Designing a nanobody against a Paenibacillus thioredoxin

The target is a thiol-disulfide isomerase-like thioredoxin from Paenibacillus: MSVVELTSIEEIDSFIEINPLSMLYVSQEDCNVCHAIYPKLKTMLKLYPKLALARVNASQVEEITGRFLIFSVPTILIFLDGREYLREGRFVQFEQLKKQLQLLSDEV

The starting nanobody, numbered sequentially along its chain, is: DVQLVESGGGLVQPGGSLRLSCAASGRTFSESIMGWFRQAPGKEREFVVAINWEGETLDAVSLEGRFTISRDNAKNTVYLQINSLRPEDTAVYYCASIGYTYDWSGRLARFETYWGQGTLVTVSS

This is the structural model for those sequences.
Amino acid sequence: MSVVELTSIEEIDSFIEINPLSMLYVSQEDCNVCHAIYPKLKTMLKLYPKLALARVNASQVEEITGRFLIFSVPTILIFLDGREYLREGRFVQFEQLKKQLQLLSDEV
Amino acid sequence: DVQLVESGGGLVQPGGSLRLSCAASGRTFSESIMGWFRQAPGKEREFVVAINWEGETLDAVSLEGRFTISRDNAKNTVYLQINSLRPEDTAVYYCASIGYTYDWSGRLARFETYWGQGTLVTVSS
Repeated sequence: MSVVELTSIEEIDSFIEINPLSMLYVSQEDCNVCHAIYPKLKTMLKLYPKLALARVNASQVEEITGRFLIFSVPTILIFLDGREYLREGRFVQFEQLKKQLQLLSDEV
Repeated sequence: DVQLVESGGGLVQPGGSLRLSCAASGRTFSESIMGWFRQAPGKEREFVVAINWEGETLDAVSLEGRFTISRDNAKNTVYLQINSLRPEDTAVYYCASIGYTYDWSGRLARFETYWGQGTLVTVSS
């Protein structure tokens, strides 16, 4: 699975619009928790082939914080049909996230 | 349903200060992200400042810290303190509430944004 990195608000908005089910992983380079969580997330998402994954560096795309009301990193945002359905912060409960992703995948 | 009523707008002189209020009614104020946005004539609505349920704040970088948000959960009210007012701050200021909405089954939660009607701030040159 190739990883998509988005570098502008325009790319982010297009990604959400084009993909029926999508996840944004919002991080920054000096975030150790972000680096620890991302590999686990990538591995888990192989179970959900309908979900499109992209990452965003909040230091590179500073407007993302106001655009999506992101108070801290990491933040996981999940969209269904262009609308935000849920978000997770640094305390990701992976089993609960998998349950919700299965429910969302069934809607697509 | 969430209803948001802004107040405190008016005419002020450059360099002055103003405090806007937003009274929220309806569901779950204390679990919502509350924010302030503004729209100047002929421009798109832009983000100003927000506060989450834990009290963390997020400010638009371009506004240089002149805008401060606070919340009073006992009164279901958020405030916007605007300092060092400039003519370019003239706009309609909107309160926003963003929170989870569940369907009848409780299966899926969505973030939804509710807007107030706005309050006009005019800064005379």

All structures and outcomes here are computed predictions, plausible but untested by experiment.

Problem. Is the starting binder, our first parent sequence, predicted to be improved by T57Q/Y100F/L108M/R110T?

Solution. It appears not; predicted binding worsens, and the parent sequence stays. Binder Thr57 and Tyr100 only graze the target, but in CDR3, Leu108 rests on target Tyr85 and Leu104, and Arg110 on target Arg83 and Tyr85. The variant cannot be placed reliably, so no single replacement can be blamed.

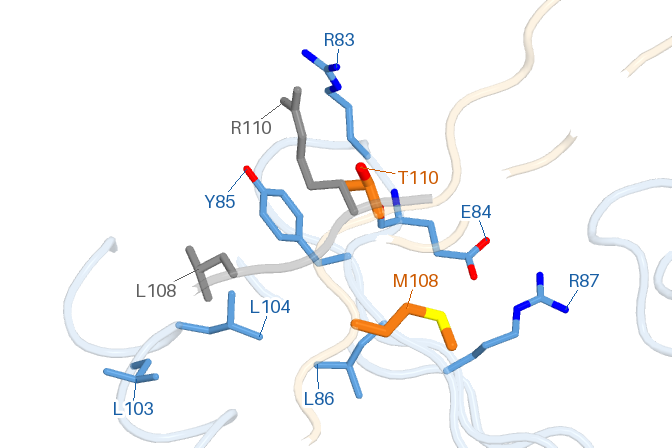
L108M/R110T overlaid on the earlier pose near target Arg83, Tyr85 and Leu104, with old side chains gray, new ones orange and target residues blue. Dashes in these pictures mark polar contacts in a single prediction; only those that persist from model to model count as bonds in the text.

Problem. Does the N52D/R110Y variant show enhanced predicted affinity over the parent sequence?

Solution. No, it is greatly diminished, with no dependable pose. Removing binder Arg110 should relieve repulsion from target Arg83, but the variant also puts a charge in CDR2 where Asn52 lies against target Phe71, which may be costly.

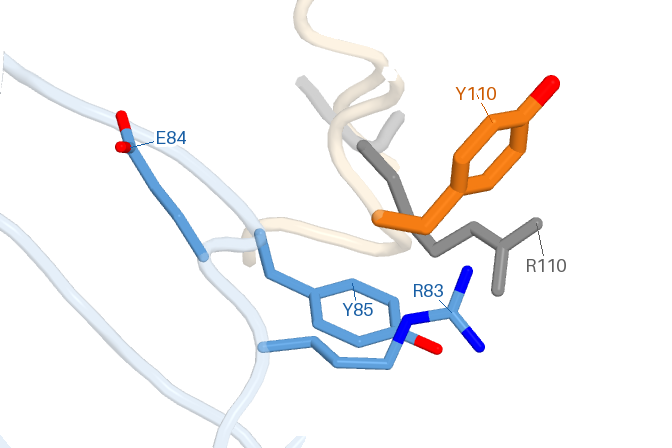
R110Y overlaid on the earlier pose beside target Arg83, Glu84 and Tyr85.

Problem. What happens to modelled affinity when N52G is introduced into the binder?

Solution. It falls, and the pose becomes uncertain. Glycine removes the side chain touching target Phe71 and loosens the backbone, so binder Asn52 probably contributes packing, loop shape or both.

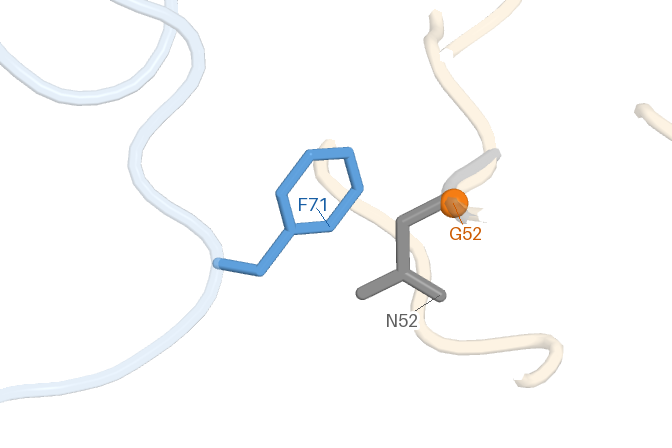
N52G overlaid on the earlier pose beside target Phe71.

Problem. Does the model suggest that I33L/N52D/Y100N/R110V improves the binder?

Solution. It appears not; predicted binding worsens sharply, and no clear pose emerges. Binder Ile33, in CDR1, and Asn52 both touch target Phe71 in the parent sequence. Disturbing them together may matter, though the CDR3 replacements could share the blame.

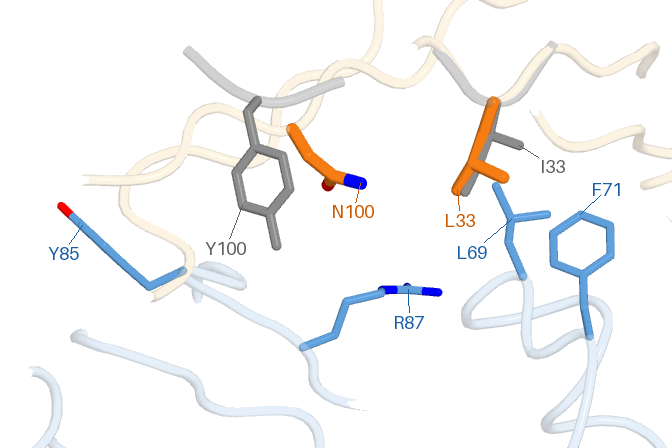
I33L/Y100N overlaid on the earlier pose near target Leu69, Phe71, Tyr85 and Arg87.

Problem. Is the N52M/I98V variant expected to have higher affinity than the parent sequence?

Solution. No, much lower, again without a trustworthy pose. Valine shortens the CDR3 side chain that meets target Leu69. Methionine is greasier than binder Asn52, yet this variant fares poorly too, hinting that the spot beside target Phe71 needs a particular shape.

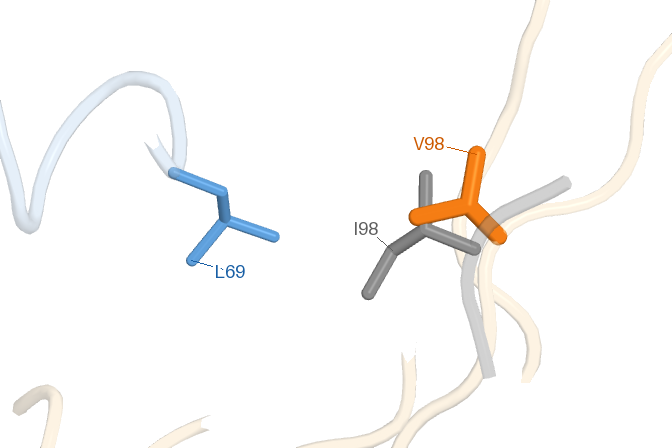
I98V overlaid on the earlier pose beside target Leu69.

Problem. How does predicted affinity respond to I98L/G106R?

Solution. It rises, and this variant becomes the parent sequence. Binder Leu98 keeps the contact with target Leu69. Where Gly106 made no lasting contact, Arg106 lies against target Leu80 and forms salt bridges with target Asp81 and Glu107. Binder Asp103 also gains a hydrogen bond to target Tyr85, and binder Leu108 reaches target Leu103. The charge pairing looks helpful, but both replacements may contribute.

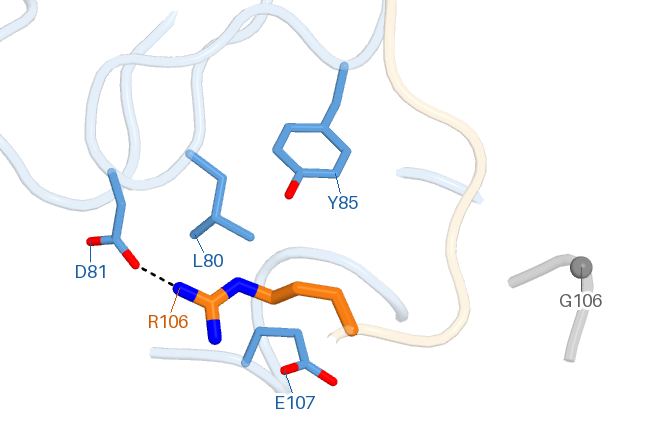
G106R among target Leu80, Asp81, Tyr85 and Glu107, with the old binder overlaid on the new pose.

Problem. Is the binder predicted to be improved by I33T/F111W?

Solution. It appears so, and both replacements are carried forward. Binder Thr33 touches target Leu69 and Phe71, as isoleucine did. Trp111 in CDR3 keeps phenylalanine's backbone hydrogen bond to target Glu84 and its packing against target Glu84, Leu86 and Arg87. The larger ring may cover this strand better, though the contacts do not settle the cause.

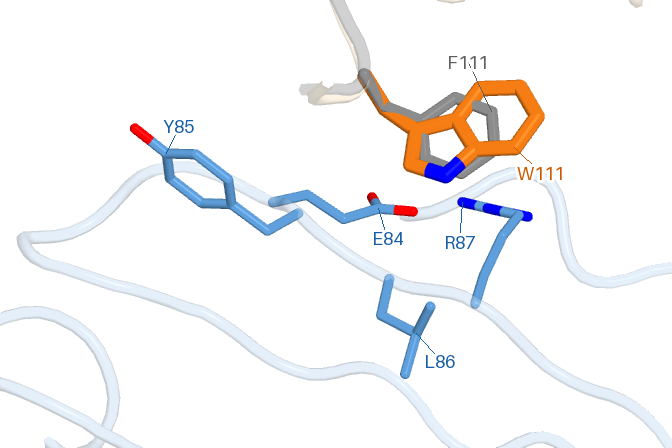
F111W beside target Glu84, Tyr85, Leu86 and Arg87.

Problem. Does the L58R/R110N variant show enhanced modelled affinity over the parent sequence?

Solution. No, it is far weaker, and the model finds no convincing pose. Binder Leu58, in CDR2, sits against target Thr65, Leu69 and Phe71, a largely nonpolar patch that probably suits arginine poorly. Losing binder Arg110 may also hurt.

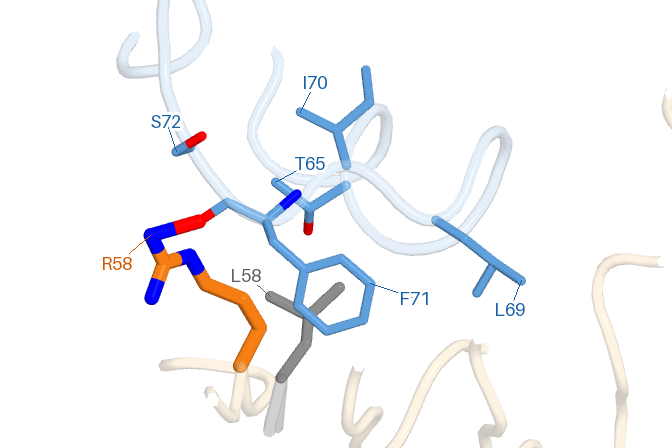
L58R near target Thr65, Leu69 and Phe71.

Problem. What happens to computed affinity when Y100L is introduced?

Solution. It rises, and Leu100 joins the parent sequence. Binder Tyr100 only brushes target Tyr85, and leucine makes no persistent contact, so the contacts do not explain the gain. Perhaps CDR3 settles more easily without the ring.

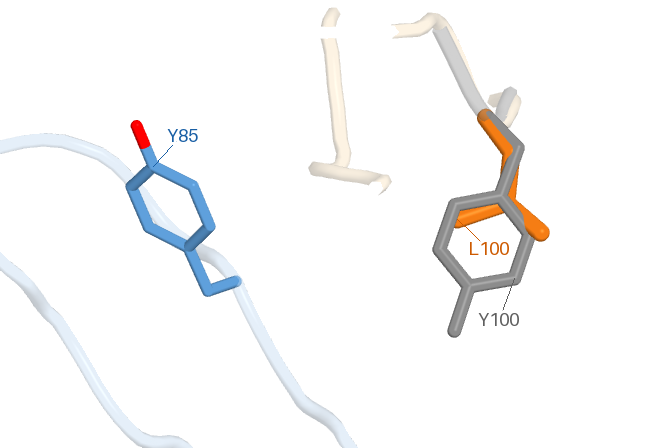
Y100L near target Tyr85.

Problem. Is A50I/R106Y/R110Y/W111R predicted to improve this binder?

Solution. It appears not; predicted binding is much worse. Binder Ile50 reaches target Leu69 as well as Phe71, but binder Phe47 and Leu58 lose Leu69. Binder Tyr106 trades both salt bridges for a hydrogen bond to target Asp81. Binder Tyr110 ends the repulsion from target Arg83, while Arg111 gives up most of tryptophan's packing and brings positive charge near target Arg87. The losses seem to outweigh the gains.

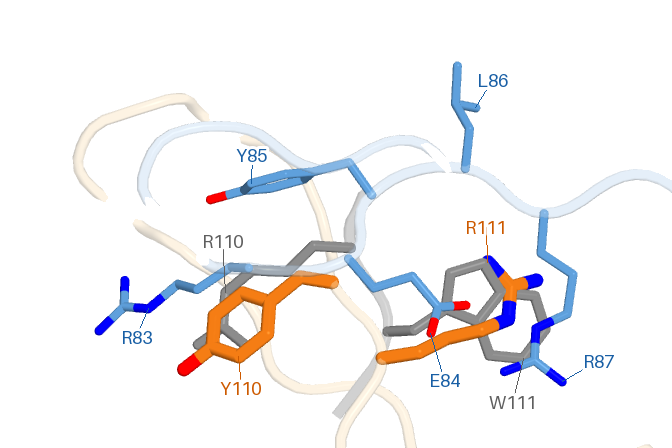
W111R/R110Y along target Arg83 to Arg87.

Problem. Does the L98W variant have enhanced predicted affinity over the parent sequence?

Solution. No, it is strongly diminished. Tryptophan still touches target Leu69, but binder Thr33 loses that residue and binder Trp111 loses target Leu86. The bulky ring probably displaces its neighbors.

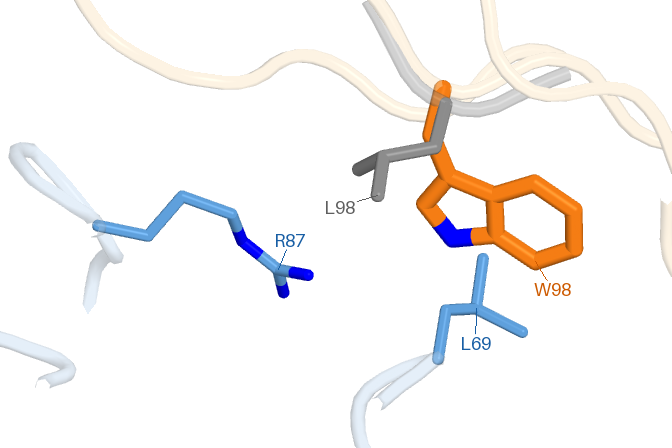
L98W near target Leu69 and Arg87.

Problem. What is expected to happen to affinity with L98I?

Solution. It falls steeply, so binder Leu98 stays. Both isomers touch target Leu69, leaving the contacts silent on the cause. With tryptophan also disfavored, the site seems to select leucine's size and branching, suggesting that I98L contributed to the earlier gain.

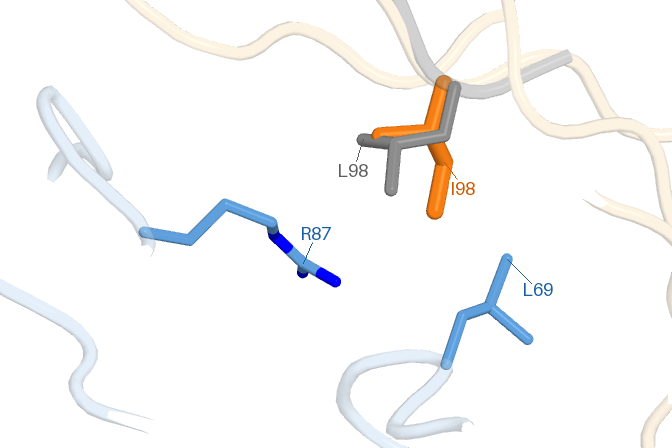
L98I near target Leu69 and Arg87.

Problem. Is the binder improved, in the model, by T33A/R106L/L108H/W111G?

Solution. It appears not; predicted binding worsens greatly. Binder positions 33, 106 and 111 lose steady contact, and His108 only skims the target strand. The pose shifts, and binder Asp103 loses its hydrogen bond to target Tyr85. A new salt bridge from binder Arg107 to target Glu88 apparently cannot replace so many anchors.

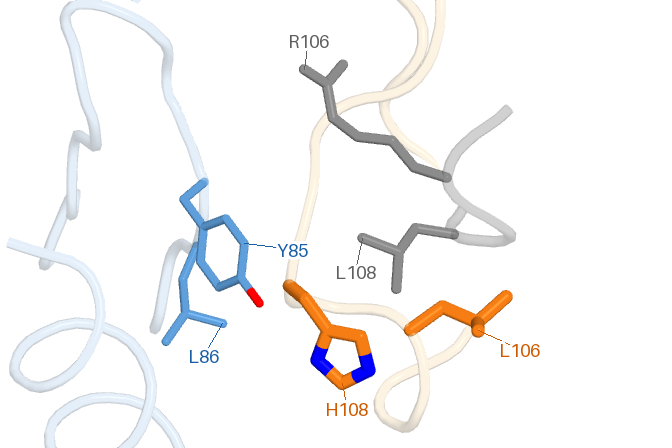
L108H/R106L near target Tyr85 and Leu86, with the old binder overlaid on the new pose.

Problem. Does the L58T/D103F variant show higher computed affinity than the parent sequence?

Solution. No, far lower. The smaller binder Thr58 keeps target Phe71 but loses Thr65 and Leu69. Binder Phe103 cannot hydrogen-bond as aspartate did and leaves target Tyr85, while binder Arg106 loses target Leu80 and Asp81. Either replacement could be responsible.

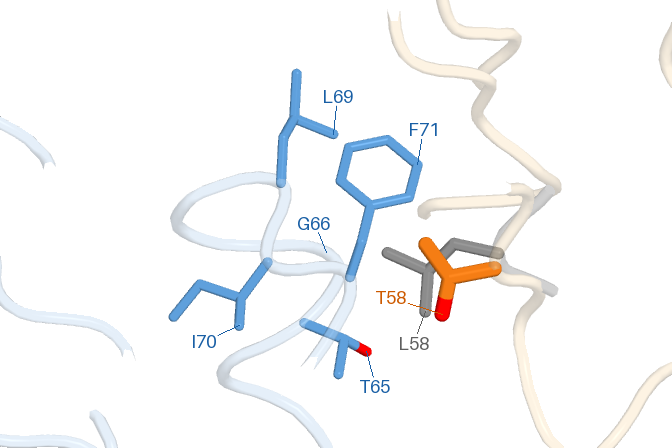
L58T near target Thr65, Leu69 and Phe71.

Problem. What happens to predicted affinity when T28G/T33I/W104R/A109P is introduced?

Solution. It rises, making this variant the parent sequence. Binder Ile33 returns to target Leu69 and Phe71, a natural setting for a nonpolar side chain. Binder positions 28 and 104 have no steady contact before or after, and Pro109 grazes target Tyr85 as alanine did. Proline might stiffen CDR3, but the contacts single out no cause.

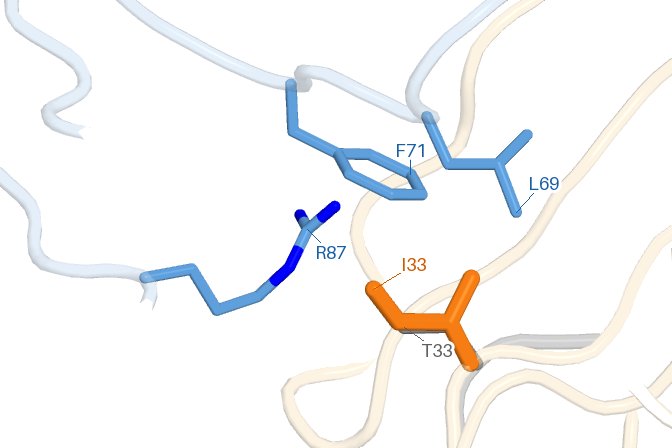
T33I near target Leu69, Phe71 and Arg87.

Problem. Is this binder predicted to be improved by E56L/P109I?

Solution. It appears not; predicted binding is about the same, so the parent sequence stays. Binder Leu56 rests on target Phe71, which glutamate only brushed, and Ile109 remains marginal beside target Tyr85. Extra contact at the rim need not bring a gain.

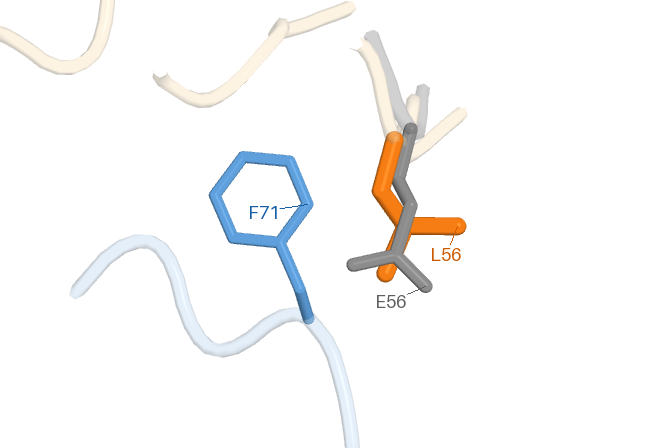
E56L beside target Phe71.

The best design carries T28G/I98L/Y100L/W104R/G106R/A109P/F111W and is predicted to bind far better than the start, with a confidently modelled interface: DVQLVESGGGLVQPGGSLRLSCAASGRGFSESIMGWFRQAPGKEREFVVAINWEGETLDAVSLEGRFTISRDNAKNTVYLQINSLRPEDTAVYYCASLGLTYDRSRRLPRWETYWGQGTLVTVSS

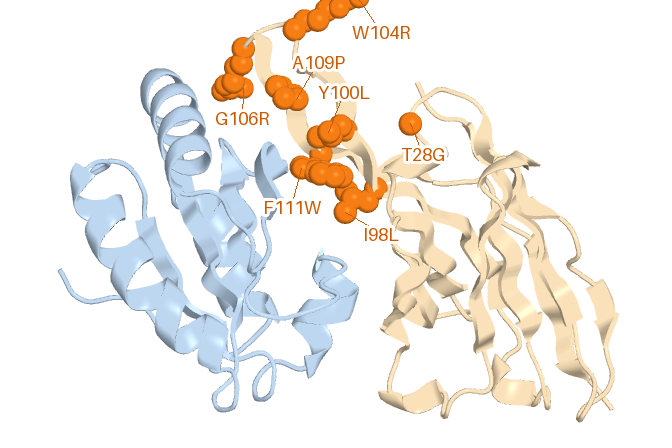
The whole final complex, with the target pale blue, the binder pale orange and side chains that differ from the start as orange spheres.

The predictions favor covering the target's Leu69 and Phe71 loop with well-fitted nonpolar side chains: binder Ile33, Phe47, Leu58 and especially Leu98, alongside the polar Asn52. Along the target strand from Arg83 to Arg87, they favor a large aromatic at binder position 111, with Leu108 and a hydrogen-bonding Asp103 against target Tyr85. Binder Arg106 supplies positive charge for target Asp81 and Glu107, and leucine is preferred to tyrosine at binder position 100.

The predictions argue against tryptophan or isoleucine at binder position 98 and against replacing Asn52. More tentatively, they disfavor polar or charged residues at binder position 58 and positive charge at 111. Binder Arg110 seems worth keeping despite its nearness to target Arg83: every variant without it fares worse, though it is never replaced alone.